The starting design is a 122-residue nanobody (VHH) modelled against a largely helical face of a putative pterin-4-alpha-carbinolamine dehydratase from Cyanophyceae. All structures here are predicted, and each outcome comes from comparing computed interfaces, with nothing measured.

Target: MPLIIAANLGLLPASATANDIPLTQTEIDQKIQTIPQWQQSKQTITRTFEFKNFVEAIAFVDQLVEPAEAAQHHPDLTISYNKVTVSLSSHDAGGLTDQDFALAKTISNIAK

Starting design: EVQLVESGGGLVQPGGSLRLSCAASGFISKYDIMSWVRQAPGKGLEWVADIFVGNDNTYYVDSVKGRFTISRDNAKKSLYLQMNSLRAEDTAVYYCAREGYDPSEGGYTYHRGQGTLVTVSS

In silico complex, binder last:
């Protein structure tokens, strides 16, 4: 399989597990379009979710535990009565990464 | 190990239909996001559609809404893209992609297949 060696010398792999490399602003601008209700501020993406009452807001927060643990990546949360503000960033990478956007998609899907 | 193999591409006339398939191997978690992305000649990758493994909710780029349908079959570990009312601008290599979470891989993982060519031409 001579192409395996060539793939290691600069060809893009068919799969990638590296998520420590921050995205360029061009890449961020493209990915934010997949999560239109989220806003970027510096190297953080944020969305505020509003619920009928506090009970529903807390139920939403409880639903975030499993996916965040599975991703080994956790959002910052602020709860103000019926509103939950969710912020994602990758401080260790020095900027937003693919996993921030993937988790934002998952969180948006849970809120539906 | 996750592997993704696309099939079903080909030459089709404008207004025609085509169904793409993607065979996935390996463990599939309810937190996985499966996607179709495409690359038109001379252009970058464009996201087309997502499906969430946990609840099968679907999302589409505006240019394909009402024409394309993403679906999956959990038992067959397969992802599909039904493409109807095809246009010349849909000509691209279509890739199946999977974003997943695997603690043994450090959490987040990304995999993309080798692609299947769709040509829409008169």
């Amino acid at each position: 399989m001579p192409l395996i060696i060539a793939a290691n010398l600069g060809l893009l792999p068919a799969s990638a597990t590296a998520n420590d490399i921050p995205l360029t602003q061009t890449e961020i601008d493209q990915k934010i379009q997949t999560i239109p209700q989220w806003q970027q501020s510096k190297q953080t993406i944020t969305r505020t979710f509003e619920f009928k009452n506090f009970v529903e807001a807390i139920a939403f927060v409880d639903q975030l535990v499993e996916p965040a643990e599975a991703a080994q990546h956790h959002p910052d949360l602020t709860i103000s009565y019926n509103k939950v503000t969710v912020s994602l960033s990758s401080h260790d990478a020095g900027g937003l990464t693919d996993q921030d956007f993937a988790l934002a998609k998952t969180i948006s899907n849970i809120a539906k | 190990e996750v592997q993704l193999v696309e099939s079903g591409g080909g030459l089709v006339q404008p207004g025609g239909s085509l169904r793409l398939s993607c065979a996935a191997s390996g463990f599939i978690s309810k937190y996985d996001i499966m996607s179709w992305v495409r690359q038109a000649p001379g252009k970058g990758l464009e996201w087309v559609a997502d499906i969430f493994v946990g609840n099968d909710n679907t999302y589409y780029v505006d240019s394909v809404k009402g024409r394309f349908t993403i679906s999956r079959d959990n038992a067959k570990k397969s992802l599909y893209l039904q493409m109807n009312s095809l246009r010349a601008e849909d000509t691209a290599v279509y890739y199946c992609a999977r974003e997943g979470y695997d603690p043994s891989e450090g959490g987040y993982t990304y995999h993309r297949g080798q692609g299947t060519l769709v040509t829409v031409s008169s």

Numbering runs sequentially along each chain, without an antibody scheme. The target's Lys105 forms salt bridges with binder Asp50 and Glu99, while binder Ile33 and Phe52 lie against it. In CDR2, Asn55, Asn57 and Tyr59 hydrogen-bond to target Asn109. In CDR1, Lys30 and Tyr31 engage target Glu66, and CDR3 rests Tyr101 and Tyr108 on the helices.

The predicted effect of I33L with F52S on binding is strongly negative. In the parent sequence, meaning the best design so far, both residues touch target Lys105, and Phe52 also covers target Thr106 and Asn109. The variant cannot be placed reliably. Losing the ring may be costly, but the two mutations cannot be separated.

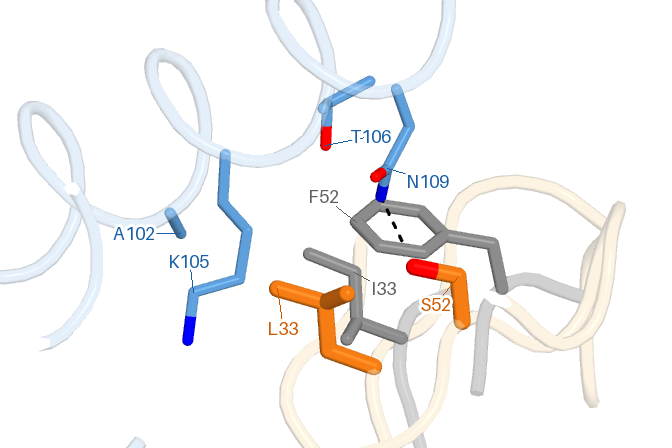
I33L and F52S near target Lys105, Thr106 and Asn109, with old side chains gray, new ones orange and target residues blue. Dashes in these pictures mark polar contacts in a single prediction; the text follows the consensus of the predictions, so the two can differ.

For F52M with Y110I, the computed verdict is strongly destabilizing for binding. Methionine replaces the flat ring over target Lys105 with a flexible chain, and isoleucine replaces a CDR3 tyrosine that only grazes target Ser15. No dependable pose emerges, and either mutation could be responsible.

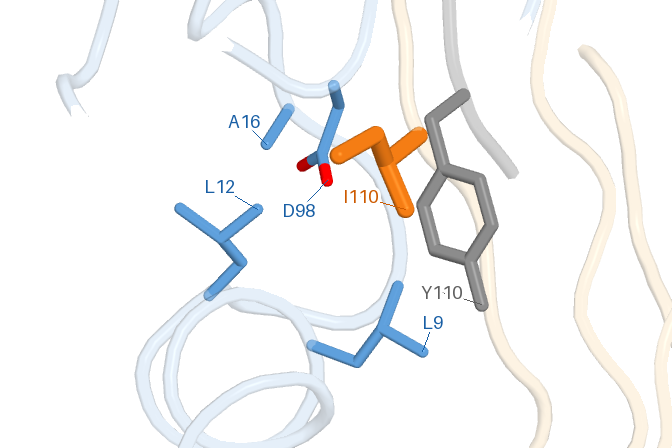
Y110I with target Leu9, Leu12, Ala16 and Asp98.

With N57H, predicted affinity goes down. Histidine keeps this CDR2 position's hydrogen bond to target Asn109, but its packing moves from there to target Lys112. The compact amide may simply fit better against Asn109.

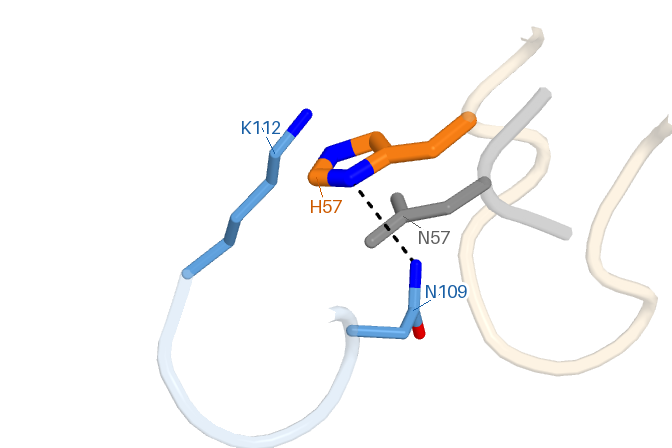
N57H beside target Asn109 and Lys112.

Consider D102R: relative to the parent sequence, modelled affinity is lowered. This reverses a charge in CDR3, but neither side chain touches the target consistently, so the contacts do not explain the loss.

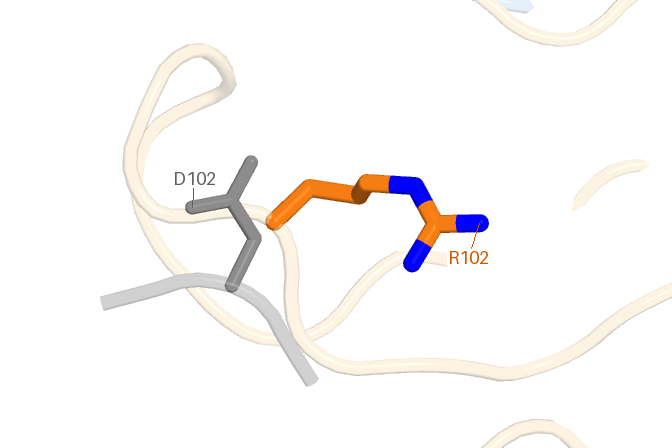
D102R, with no target residue close enough to draw.

The expected effect of G107M on binding is strongly negative. Gly107 in CDR3 skims target Ala70, Ala71 and Gln72, and the methionine variant has no trustworthy placement. There may be no room for a side chain, or the loop may need glycine's backbone freedom.

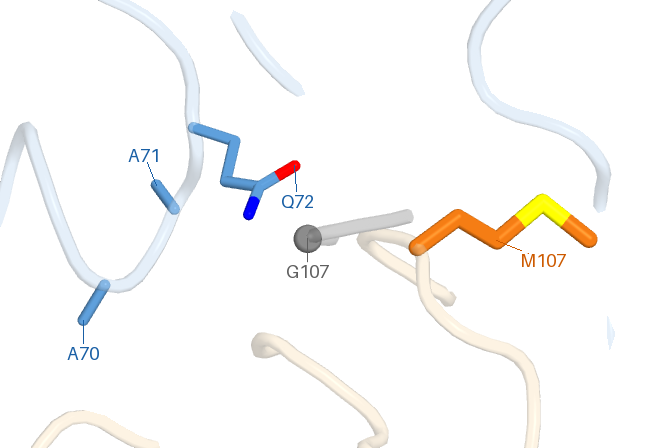
G107M near target Ala70, Ala71 and Gln72.

The mutation Y108N is predicted to destabilize binding severely. Tyr108 in CDR3 spreads across target Asn19, Asp98, Gln99 and Ala102, with a backbone hydrogen bond to Asn19. The variant no longer docks convincingly, probably because a small amide cannot cover that patch.

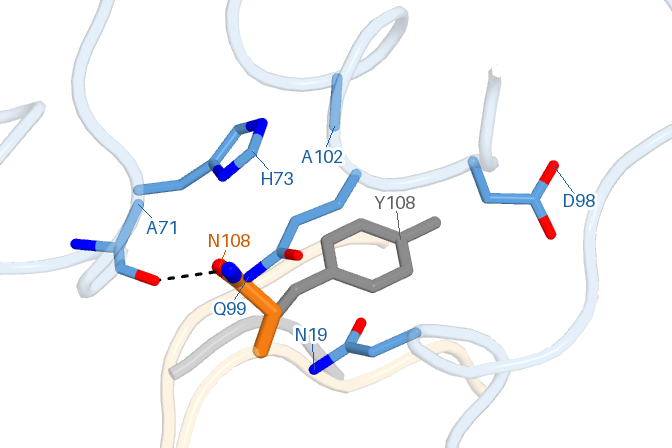
Y108N among target Asn19, Asp98, Gln99 and Ala102.

With Y110I alone, computed affinity is far down. The pose again becomes uncertain, so this mutation could account for the earlier paired loss, leaving F52M unjudged. The tyrosine's faint contact with target Ser15 explains little, though it may support the shape of CDR3.

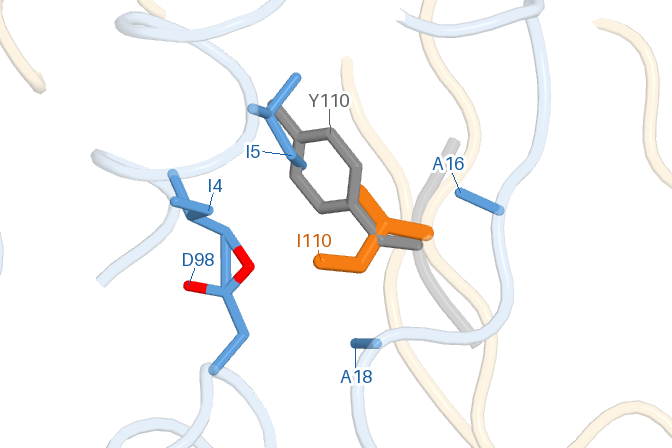
Y110I with target Ile4, Ile5, Ala16, Ala18 and Asp98.

Consider F52H with P103L: predicted affinity is raised. His52 keeps a flat ring against target Lys105 and Asn109 but gives up Thr106. In CDR3, Pro103 only brushes target Ala70 and Gln72, whereas leucine settles against both. That added packing is a plausible contributor, although neither mutation is tested alone. Both carry forward into the parent sequence.

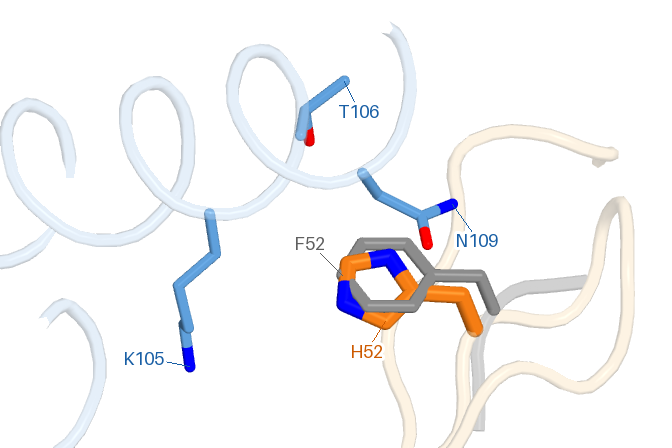
F52H beside target Lys105, Thr106 and Asn109.

The modelled effect of Y108K on binding is strongly negative. The parent's tyrosine still covers target Asn19, Asp98, Gln99 and Ala102, while lysine leaves no reliable pose. A positive charge might seem suited to Asp98, but it apparently cannot replace a broad ring.

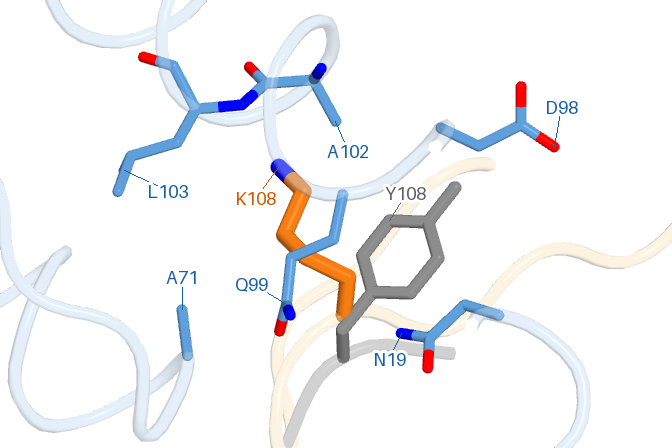
Y108K, overlaid on the parent's pose, near target Asn19, Asp98, Gln99 and Ala102.

For H52W, the prediction is a large destabilization of binding. Tryptophan stays against target Asn109 but leaves Lys105. Binder Tyr59 loses its hydrogen bond to Asn109 and meets target Pro36, while binder His111 reaches target Ala14. The double ring is probably too bulky to fit without disturbing its neighbours.

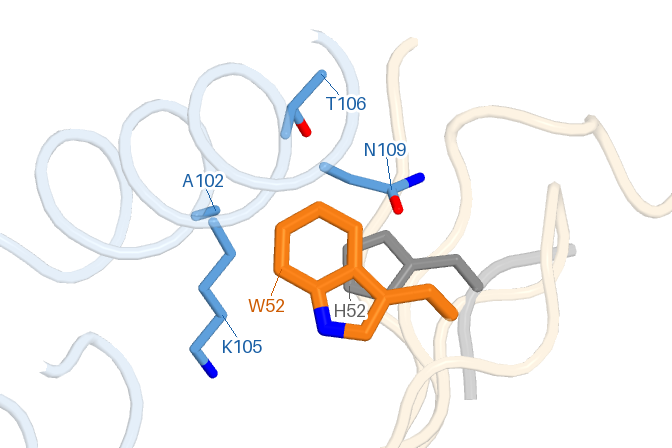
H52W with target Ala102, Lys105, Thr106 and Asn109.

With N57L and E105I together, expected affinity drops sharply. Leucine cannot supply Asn57's side-chain hydrogen bond to target Asn109, and binder Glu105, in CDR3, has no lasting target contact to lose. The hydrogen bond is the more obvious suspect, but with two mutations and no credible pose, the cause stays open.

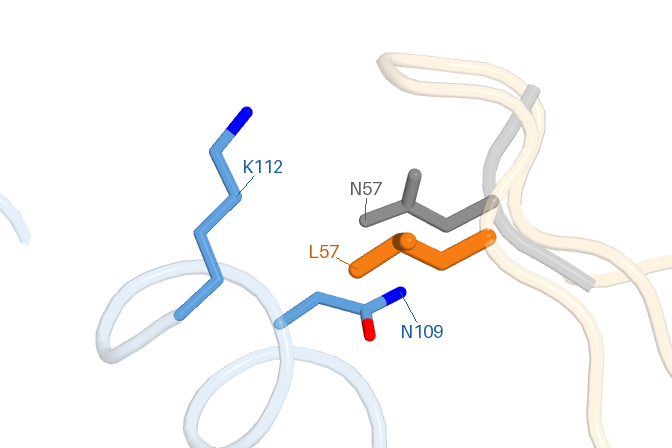
N57L near target Asn109 and Lys112.

Take Y31F with Y59K: computed affinity is greatly lowered. Phe31 still lies against target Glu66 and Pro67 but lacks the hydroxyl that bonds to Glu66. Lys59 gives up the tyrosine's bond to target Asn109 and only grazes target Thr34, Ser108 and Lys112, whose like charge may repel it. Either change could drive the loss.

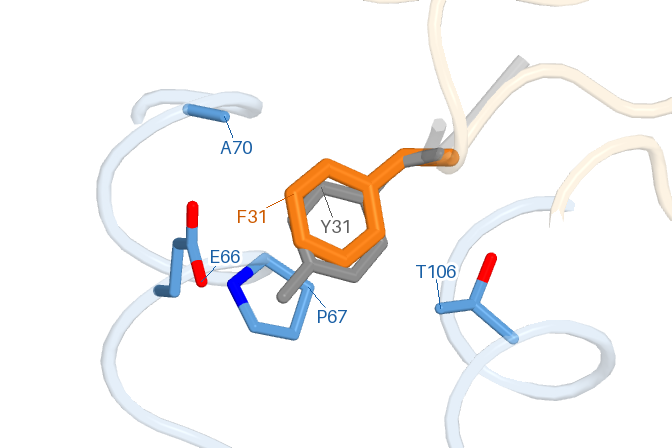
Y31F beside target Glu66 and Pro67.

On the current parent sequence, the predicted effect of Y110I is strongly negative. Here the tyrosine has no persistent target contact, and isoleucine merely brushes target Ala18. Contacts again offer no explanation, which leaves a role within the binder as a reasonable guess.

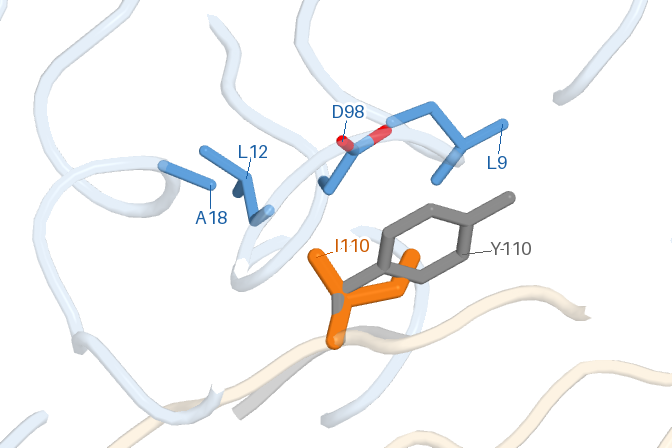
Y110I with target Leu9, Leu12, Ala18 and Asp98.

For Y101F, the computed verdict is stabilizing for binding. Tyr101 sits on target Ala70 and Ala71 and hydrogen-bonds to the backbone of target Leu103. Phenylalanine loses that bond but keeps both alanines and adds packing against target Ala102 and Leu103. The binder's own Leu103 also gains a backbone-to-backbone hydrogen bond with target Ala70. This mostly nonpolar patch seems to reward a snug ring more than a hydroxyl. Y101F joins the parent sequence.

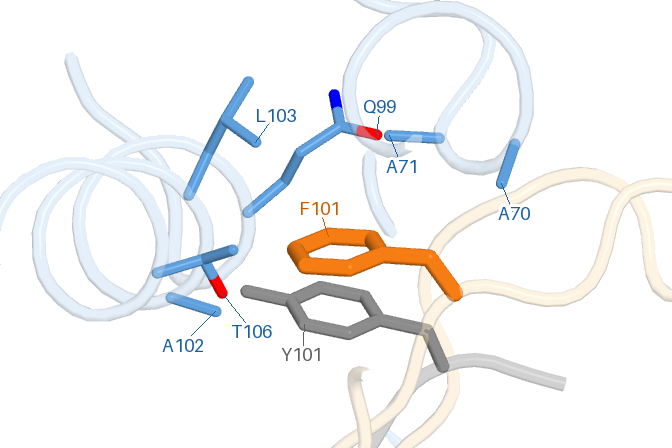
Y101F among target Ala70, Ala71, Ala102 and Leu103.

With F101I, modelled affinity goes down. Isoleucine keeps target Ala71 and reaches Thr106 but loses Ala70, Ala102 and Leu103, although binder Leu103 now leans on Ala70. Hydrophobicity alone appears insufficient without the ring's reach and flat shape.

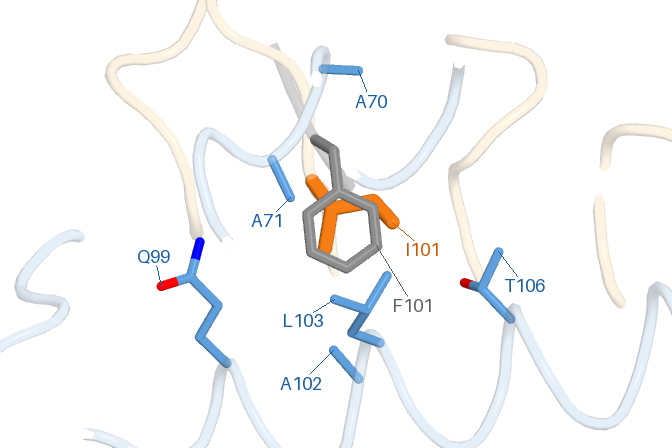
F101I among target Ala70, Ala71, Ala102, Leu103 and Thr106.

Consider Y108H: relative to the parent sequence, predicted affinity is lowered. Histidine holds target Asp98 and Gln99 but lets go of Asn19 and Ala102. The penalty is milder than with asparagine or lysine, suggesting that a smaller ring does part of tyrosine's job.

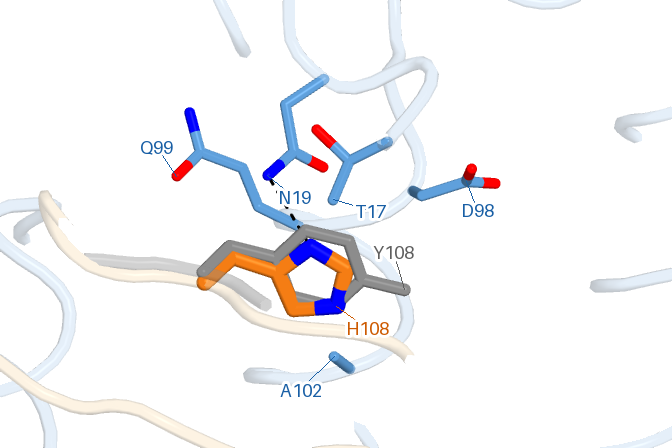
Y108H near target Asn19, Asp98, Gln99 and Ala102.

The expected effect of Y59L on binding is positive. This CDR2 position trades its hydrogen bond to target Asn109 for packing against target Thr34 and Pro36, and the pose shifts. Leucine plausibly suits their nonpolar surfaces, while binder Asn55 and Asn57 still provide partners for Asn109. Y59L is carried forward.

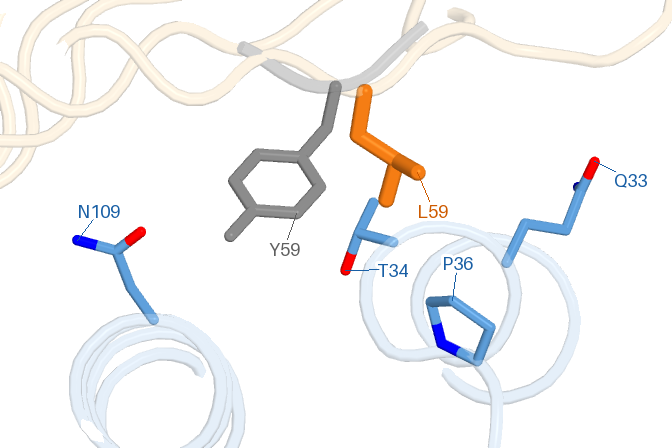
Y59L with target Gln33, Thr34, Pro36 and Asn109.

The mutation N57D is predicted to be about neutral for binding. Aspartate exchanges the hydrogen bond to target Asn109 for packing and a salt bridge with target Lys112, while binder Lys30 loses its salt bridge to target Glu66. The gains and losses may cancel, and the parent sequence keeps Asn57.

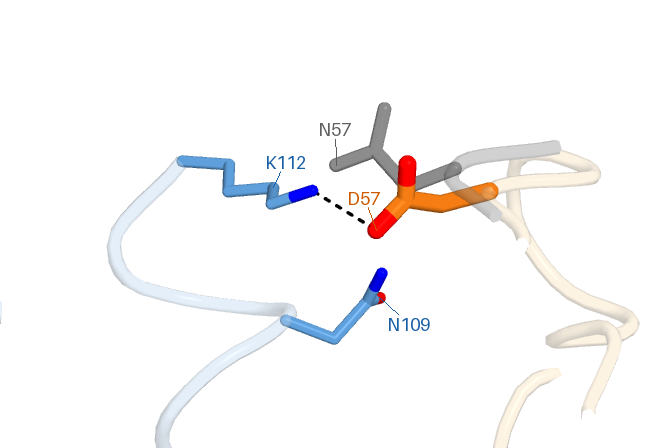
N57D beside target Asn109 and Lys112.

With H52Q, computed affinity falls steeply. Glutamine touches and hydrogen-bonds to target Asn109 but no longer covers Lys105. Binder Asn55 loses its own bond to Asn109, and binder Asn57 gains contact with target Lys112. As with tryptophan, leaving Lys105 accompanies a large loss, which suggests that this packing matters.

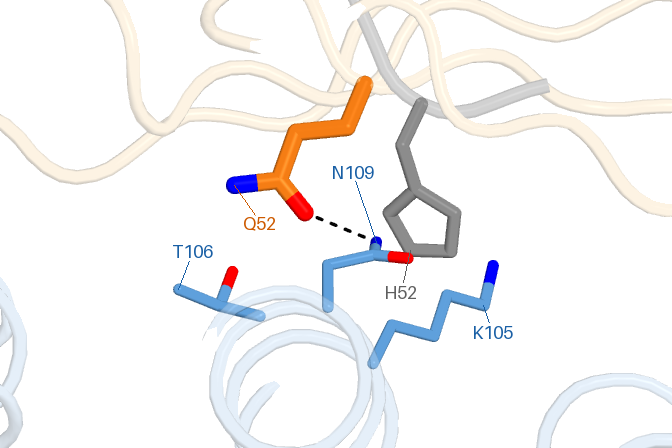
H52Q near target Lys105, Thr106 and Asn109.

The best design overall carries F52H, Y59L, Y101F and P103L. It is predicted to bind far better than the start, and its interface is modelled with confidence.

Final design: EVQLVESGGGLVQPGGSLRLSCAASGFISKYDIMSWVRQAPGKGLEWVADIHVGNDNTLYVDSVKGRFTISRDNAKKSLYLQMNSLRAEDTAVYYCAREGFDLSEGGYTYHRGQGTLVTVSS

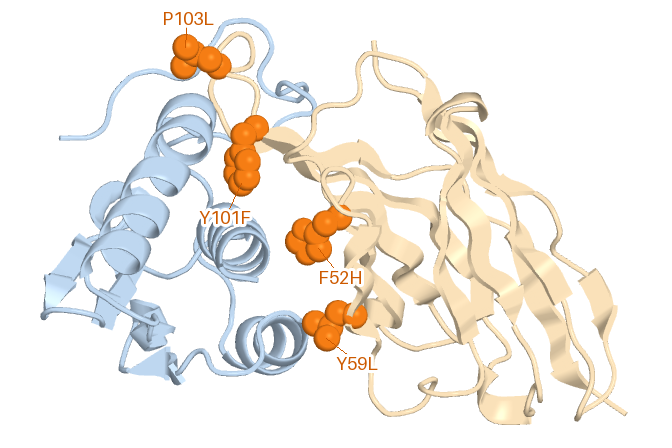
The final complex, with the target pale blue, the binder pale orange and the side chains that differ from the start as orange spheres.

The predictions favor a binder that surrounds target Lys105, with acidic Asp50 and Glu99 pairing with its charge, and Ile33 and a modest ring at position 52 lying against it. Small polar Asn55 and Asn57 serve target Asn109, with aspartate tolerated at 57. Binder Lys30 and Tyr31 hold target Glu66, and framework Trp47 rests on target Gln33 and Thr34. Several of these are never varied alone, so their importance is inferred from the modelled contacts.

Around that centre, the predictions favor shaped packing from the binder: phenylalanine at 101 on the alanine-rich patch, tyrosine at 108 across target Asp98, Gln99 and Ala102, and leucine at 59 against target Thr34 and Pro36. Binder Leu103, against target Gln72, is supported only together with His52. They disfavor tryptophan or glutamine at 52, histidine at 57, and smaller or nonaromatic replacements for Phe101 and Tyr108. They also favor keeping binder Asp102, Gly107 and Tyr110, where the mutations tried lower predicted affinity despite little or no direct contact with the target.